# Minibinder design against a DUF1439 domain-containing protein from Aeromonadales

Target: MKSILFLILFGVSTALSAQTLTLTEQQLNRQLATQLGRDFPVSLGDWLKAGVRIEDVQVALGRQEADKARVFGRGLVTLEQGGVRHDWDISGDFSARPRFDSGEGALYLDEFELLGYHLNNSDAGPQAGFMLPLLLQSLADYLSRYPVYRLNEQDPLQQRLKNGTLSLSISPGQLTLEGLE

Starting binder: SSLEEMLANGITILYIIFFVLFAIAAAAEEESEEGDEEEFIRRLLKIFIKIIKNFIKQMRRREEEERN

The two are predicted to dock like this:
Amino acid sequence: MKSILFLILFGVSTALSAQTLTLTEQQLNRQLATQLGRDFPVSLGDWLKAGVRIEDVQVALGRQEADKARVFGRGLVTLEQGGVRHDWDISGDFSARPRFDSGEGALYLDEFELLGYHLNNSDAGPQAGFMLPLLLQSLADYLSRYPVYRLNEQDPLQQRLKNGTLSLSISPGQLTLEGLE
Amino acid sequence: SSLEEMLANGITILYIIFFVLFAIAAAAEEESEEGDEEEFIRRLLKIFIKIIKNFIKQMRRREEEERN
Repeated sequence: MKSILFLILFGVSTALSAQTLTLTEQQLNRQLATQLGRDFPVSLGDWLKAGVRIEDVQVALGRQEADKARVFGRGLVTLEQGGVRHDWDISGDFSARPRFDSGEGALYLDEFELLGYHLNNSDAGPQAGFMLPLLLQSLADYLSRYPVYRLNEQDPLQQRLKNGTLSLSISPGQLTLEGLE
Repeated sequence: SSLEEMLANGITILYIIFFVLFAIAAAAEEESEEGDEEEFIRRLLKIFIKIIKNFIKQMRRREEEERN
């Protein structure tokens, strides 16, 4: 087996009925684990400085509902505002319906929803009261209109995905792309 | 591998956005009792959009540097 391309093409050819690529939640979780521990500074002007470090993130595909993914995450977030520093250790769970736009080569998230969160440091200050639901409504609208990722057109494999007509679906434990050329 | 990276990057961005939004909302809760809610929400949305644009720009720049 010398051609991974031929394996993919042979898989389609031998089935004749499907040009499919399957990604398991185990494969995706393995990739997510390699991205942990990065520090992401975020600042806007002089009045807001934030930092994020993701400590854990995992995905469950199609376990709650068909065509939906549930994501579980924990992170350390710092916010410095007006000389005051806040530190939170937060776990948050989301669900969303991923949608791949093959014309743009872009991944969107529809029906984004916060299922729940937990503040893990017991001495935490003020909670995110009624403001968080309002911001999450705006986030959900944004995610359905602006991609969370766009294919890198310099990557030959990613460029091939963009040129094809693709259909993305999720079933228990796996994500499938159909229609690859 | 590229698909796995694409999805993982998307999920990572989602959590960064969520954690920053949580922090902003938590800090704002102590100031919300007398503020103009519409103007405050509009400010947060502008901040949110800028954060997303900057993060996407950083990811594209990192990918270009890795390719060189």

All structures and binding outcomes here were predicted by computer, not measured.

## 1. L14I and I16A

The prediction was that L14I with I16A weakened binding, so the starting design remained the running best. In the binder's first helix, L14 had packed against target F112, and I16 against target F40 and V52. The candidate could not be placed reliably. Alanine's shorter reach or isoleucine's branching near the backbone may have spoiled the fit.

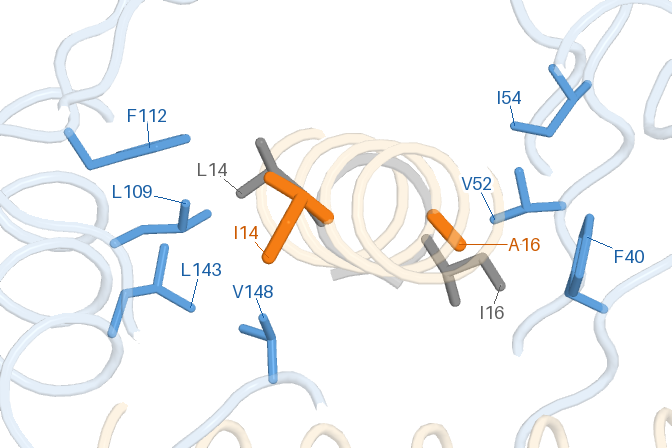
L14I and I16A near target F40, V52 and F112, with old side chains gray, new ones orange and target residues blue. Each close-up shows one of several predicted models, with close polar atoms joined by dashes; the text counts only contacts that most of the models share.

## 2. I47V

I47V left the modeled complex about as stable and was not kept. In the binder's second helix, the shorter valine still reached target L44 but lost target W47, suggesting that this contact was dispensable.

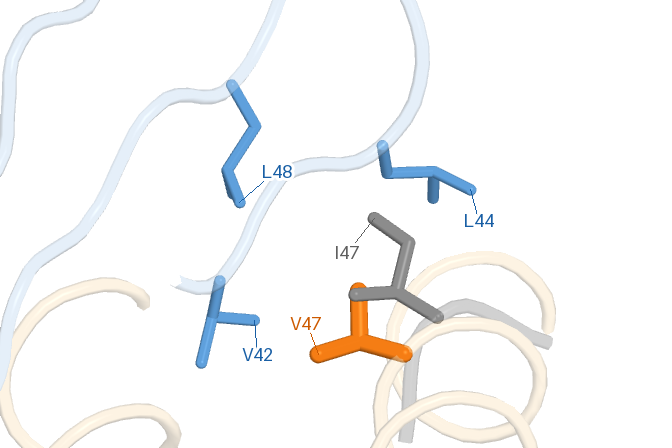
I47V near target V42, L44 and L48, with the old binder overlaid on the new pose.

## 3. F40K and R67E

Relative to the running best, F40K with R67E gave a roughly equivalent predicted binder, and neither was retained. Lysine gave up the phenylalanine's packing on target M131. Near the binder's C-terminus, glutamate traded contacts with target N152 and Q154 for a position near the like-charged target D155. Both sites appeared tolerant.

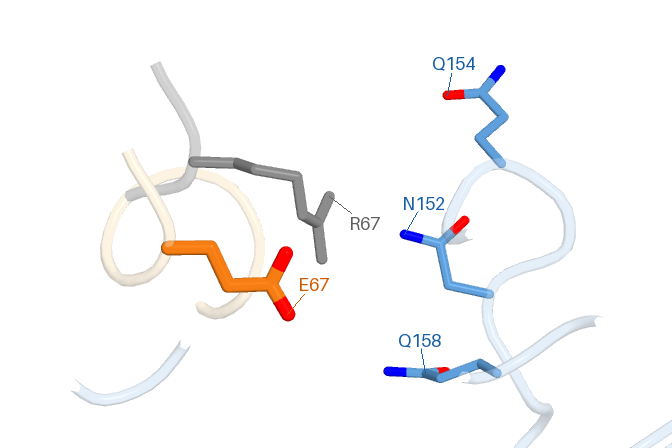
R67E near target N152, Q154 and Q158.

## 4. I17F and L21V

The model suggested that I17F with L21V loosened binding, and both were discarded. Binder I17 had rested on target L139, while binder L21 had grazed target L132, L135 and L139. No dependable pose emerged. A bulky ring or a shortened side chain could have fitted this leucine-rich helix poorly, but the pair did not reveal which.

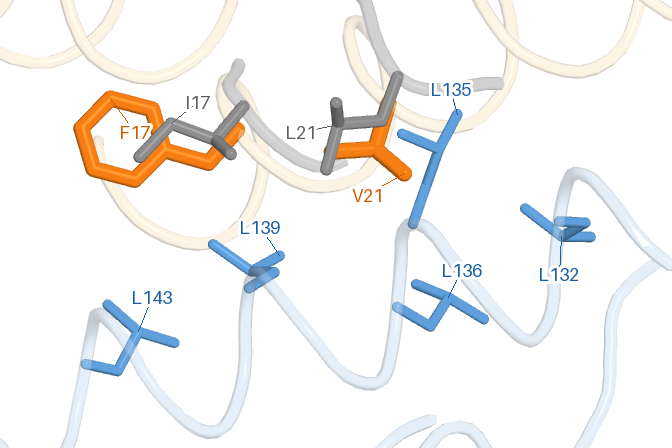
I17F and L21V near target L132, L135, L136 and L139.

## 5. S2R and N9M

With S2R and N9M, predicted association seemed to hold, and the running best stayed. Binder S2 had hydrogen-bonded to target D155, and binder N9 to target Q35. Neither replacement made a lasting contact, so these bonds probably contributed little, as is common where water competes.

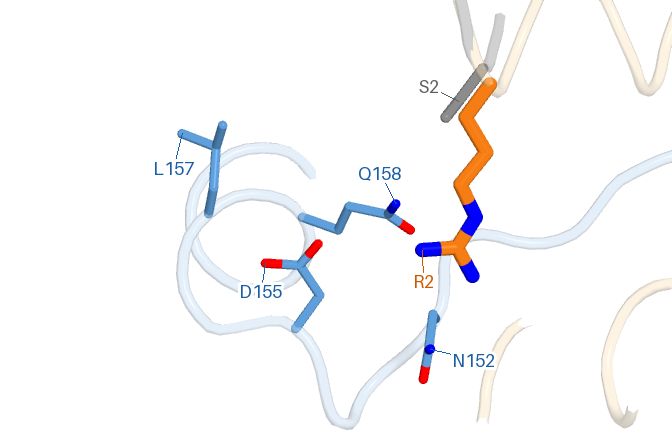
S2R near target N152, D155 and Q158.

## 6. Y15R

Y15R severely compromised predicted affinity and was dropped. The tyrosine, in the first helix, had packed against target V57, V71, F72, G73, G92 and F94, and hydrogen-bonded to the backbone of V71, F72, G73 and G92. The candidate had no trustworthy pose. Flexible, charged arginine probably could not replace a flat ring and hydroxyl in this largely nonpolar pocket.

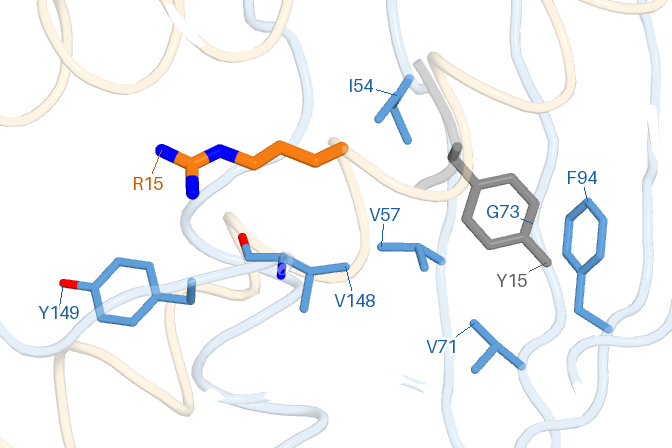
Y15R, overlaid on the earlier design's pose, near target V57, V71, G73 and F94.

## 7. I17E and E63Q

The expectation was that I17E with E63Q left binding essentially unchanged, and neither was adopted. E17 still lay against target L139, perhaps through its methylene groups. Q63 turned a glancing contact with target Y149 into packing and a hydrogen bond. Position 17 thus did not appear to require isoleucine, although a gain at 63 could have masked a cost.

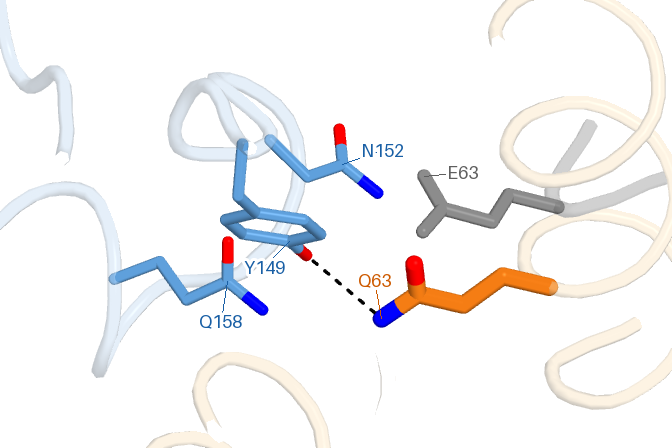
E63Q near target Y149, N152 and Q158.

## 8. I24L and K50V

I24L with K50V left the computed complex similarly stable, so both were set aside. L24 kept the contact with target L48, and V50 kept the one with target L44. Lysine's hydrocarbon stem, rather than its charge, had probably supplied the latter.

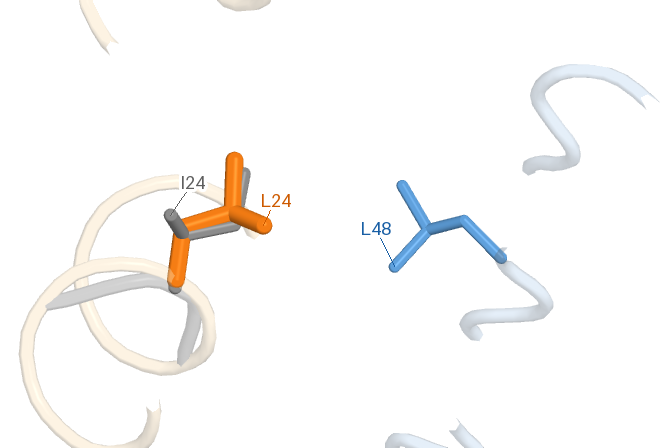
I24L beside target L48.

## 9. A23E and E31L

Compared with the running best, A23E with E31L made a poorer predicted binder and was not carried forward. Binder A23 had nestled against target L79 and W88, whereas binder E31 had only brushed target Q81. The candidate's placement was uncertain. A larger, charged side chain at the nonpolar alanine site was the likelier cause, though it was not tested alone.

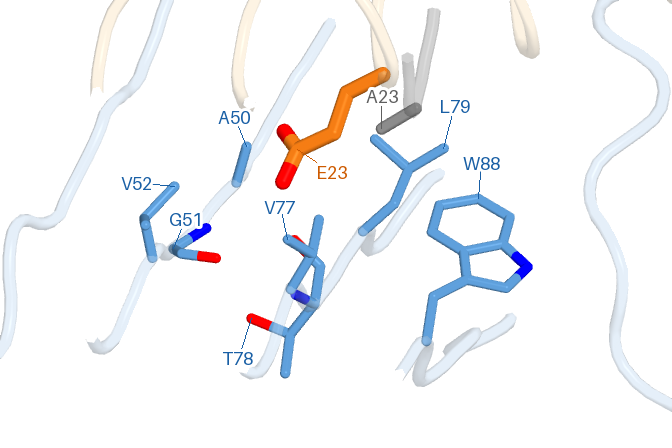
A23E near target V77, L79 and W88.

## 10. F19L and L45E

The modeled complex suggested that F19L with L45E tightened binding, and this candidate became the running best. L19 kept the phenylalanine's contacts with target G75, V77 and I90 but gave up V52 and R74. Binder position 45 only skimmed target S138, before and after.

Nearby, binder L14 gained target F94, binder I16 gained target I54, and a backbone hydrogen bond from binder Y15 shifted from target V71 to R74. Binder F18 and V20 lost some packing. The smaller leucine may have let the helix settle differently, but neither substitution could be credited separately.

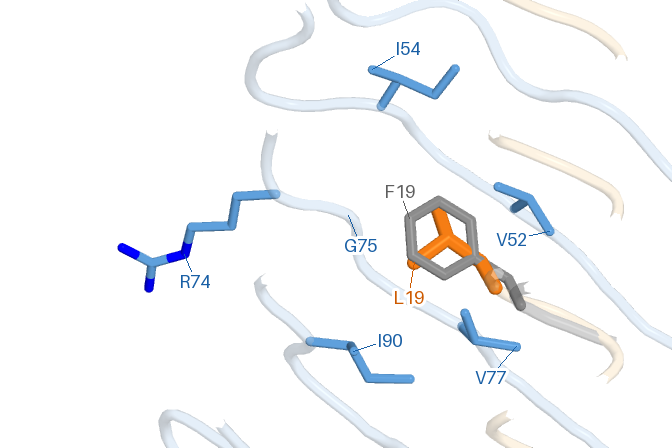
F19L near target V52, G75, V77 and I90.

## 11. A26V and K57E

With A26V and K57E, modeled association stayed about level, and neither was kept. Valine packed against target W88 as alanine had, suggesting some spare room. Binder position 57 had no persistent target contact with either charge.

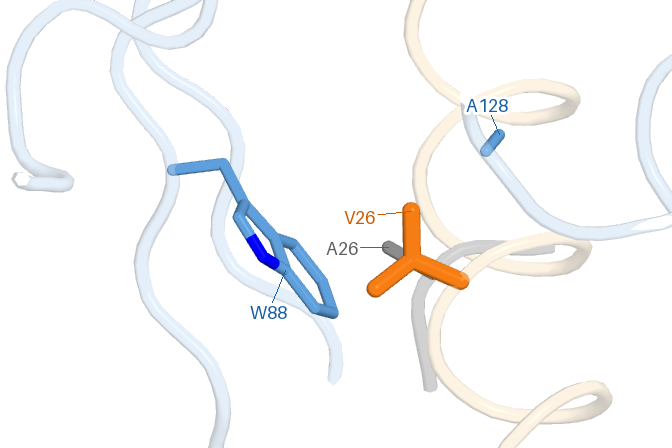
A26V near target W88 and A128.

## 12. S2D and R67Q

S2D with R67Q spared predicted affinity without displacing the running best. Binder position 2 had no stable partner before or after, and glutamine lost the arginine's faint contact with target L7. As before, the binder's ends seemed to matter little.

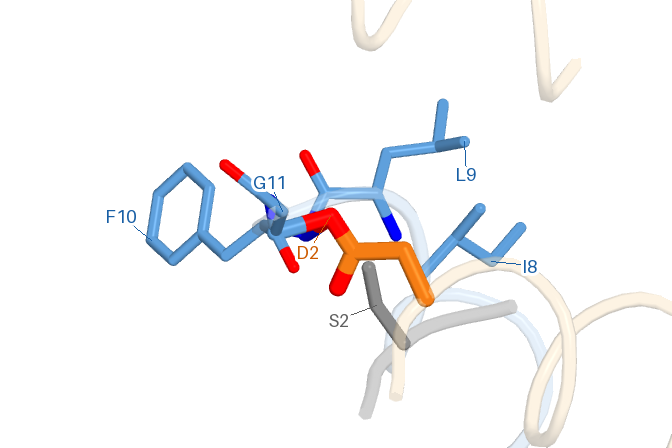
S2D with target I8, L9, F10 and G11.

## 13. N9K and F22I

The prediction was that N9K with F22I strengthened binding, and both entered the running best. K9 only grazed target Q35, losing the asparagine's hydrogen bond. I22 kept the ring's partners, target I90, Y117 and L132. Binder Y15 gained target I54 and binder F18 gained target D93 and L136, while some other contacts disappeared. A more compact residue at 22 may have helped its neighbors pack, but the two substitutions were not separated.

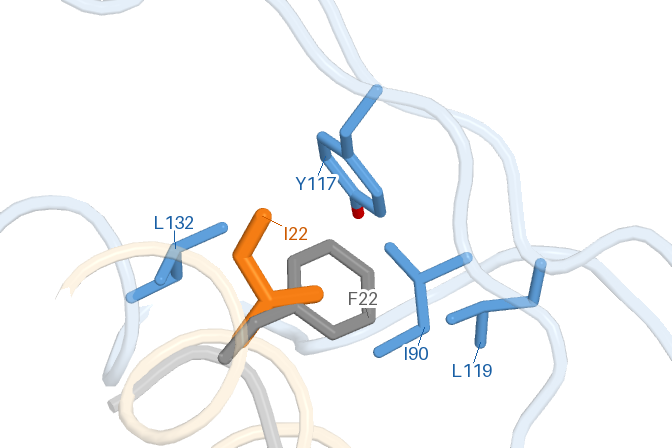
F22I near target I90, Y117, L119 and L132.

## 14. I24L

I24L, now alone, left the complex's predicted stability much the same and again was not retained. Both isomers packed against target L48 and L79, so their branching appeared unimportant here.

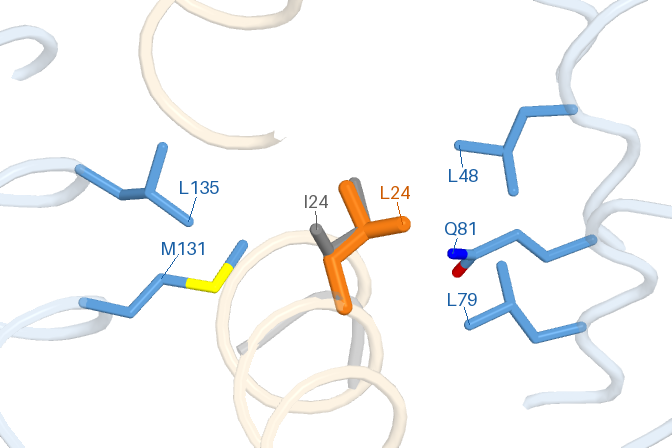
I24L near target L48, L79 and L135.

## 15. E4R

Relative to the running best, E4R yielded a comparable predicted binder and was not adopted. Arginine lay against target L23, Q27 and Q31, just as glutamate had. These partners were uncharged, which may explain why reversing the charge mattered little.

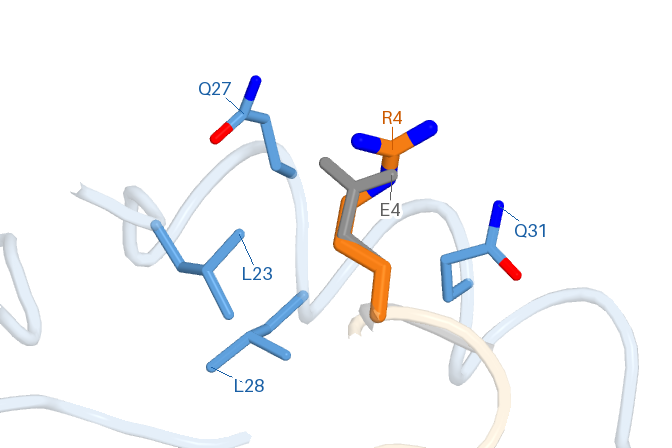
E4R near target L23, Q27, L28 and Q31.

## 16. F55L

The modeled complex indicated that F55L tightened binding, and it was carried forward. In the second helix, the phenylalanine had packed on target V42, whereas leucine packed on target F40. Binder I24 and F40 gained contact with target L135, and binder L44 with target S138, although binder Y15 lost target I54 and binder A28 lost target M131. This lone substitution accounted for the predicted gain, perhaps by letting the second helix seat better.

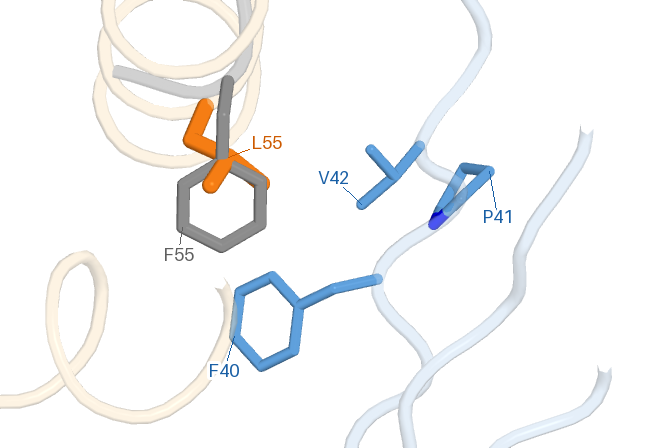
F55L near target F40, P41 and V42, with the old binder overlaid on the new pose.

## Final design and what the target favored

The best design overall was: SSLEEMLAKGITILYIIFLVLIAIAAAAEEESEEGDEEEFIRRLEKIFIKIIKNLIKQMRRREEEERN

It carried N9K, F19L, F22I, L45E and F55L, and was predicted to bind far better than the start, with a confidently modeled interface.

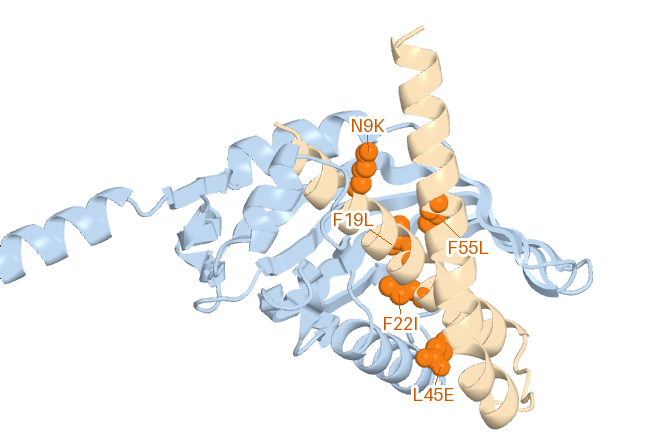
The final complex, with the target pale blue, the binder pale orange and side chains differing from the start as orange spheres.

The predictions favored a largely hydrophobic first helix anchored by Y15, whose ring packed against the target's strands while its hydroxyl bonded to their backbone. Around it, they favored retaining binder L14, I16 and L21 and a small A23, although these were only changed in pairs. Binder F18 also packed extensively but was never varied.

Medium-sized aliphatic residues were favored over phenylalanine at binder position 55, facing target F40, and probably at 19 and 22, facing target I90. Binder positions 2, 4, 57 and 67 tolerated charge changes, and position 24 accepted leucine or isoleucine.

Above all, the predictions argued against replacing Y15 with arginine. More tentatively, they disfavored charge at binder position 23, shortening 16 or 21, branching near the backbone at 14, and a bulky ring at 17.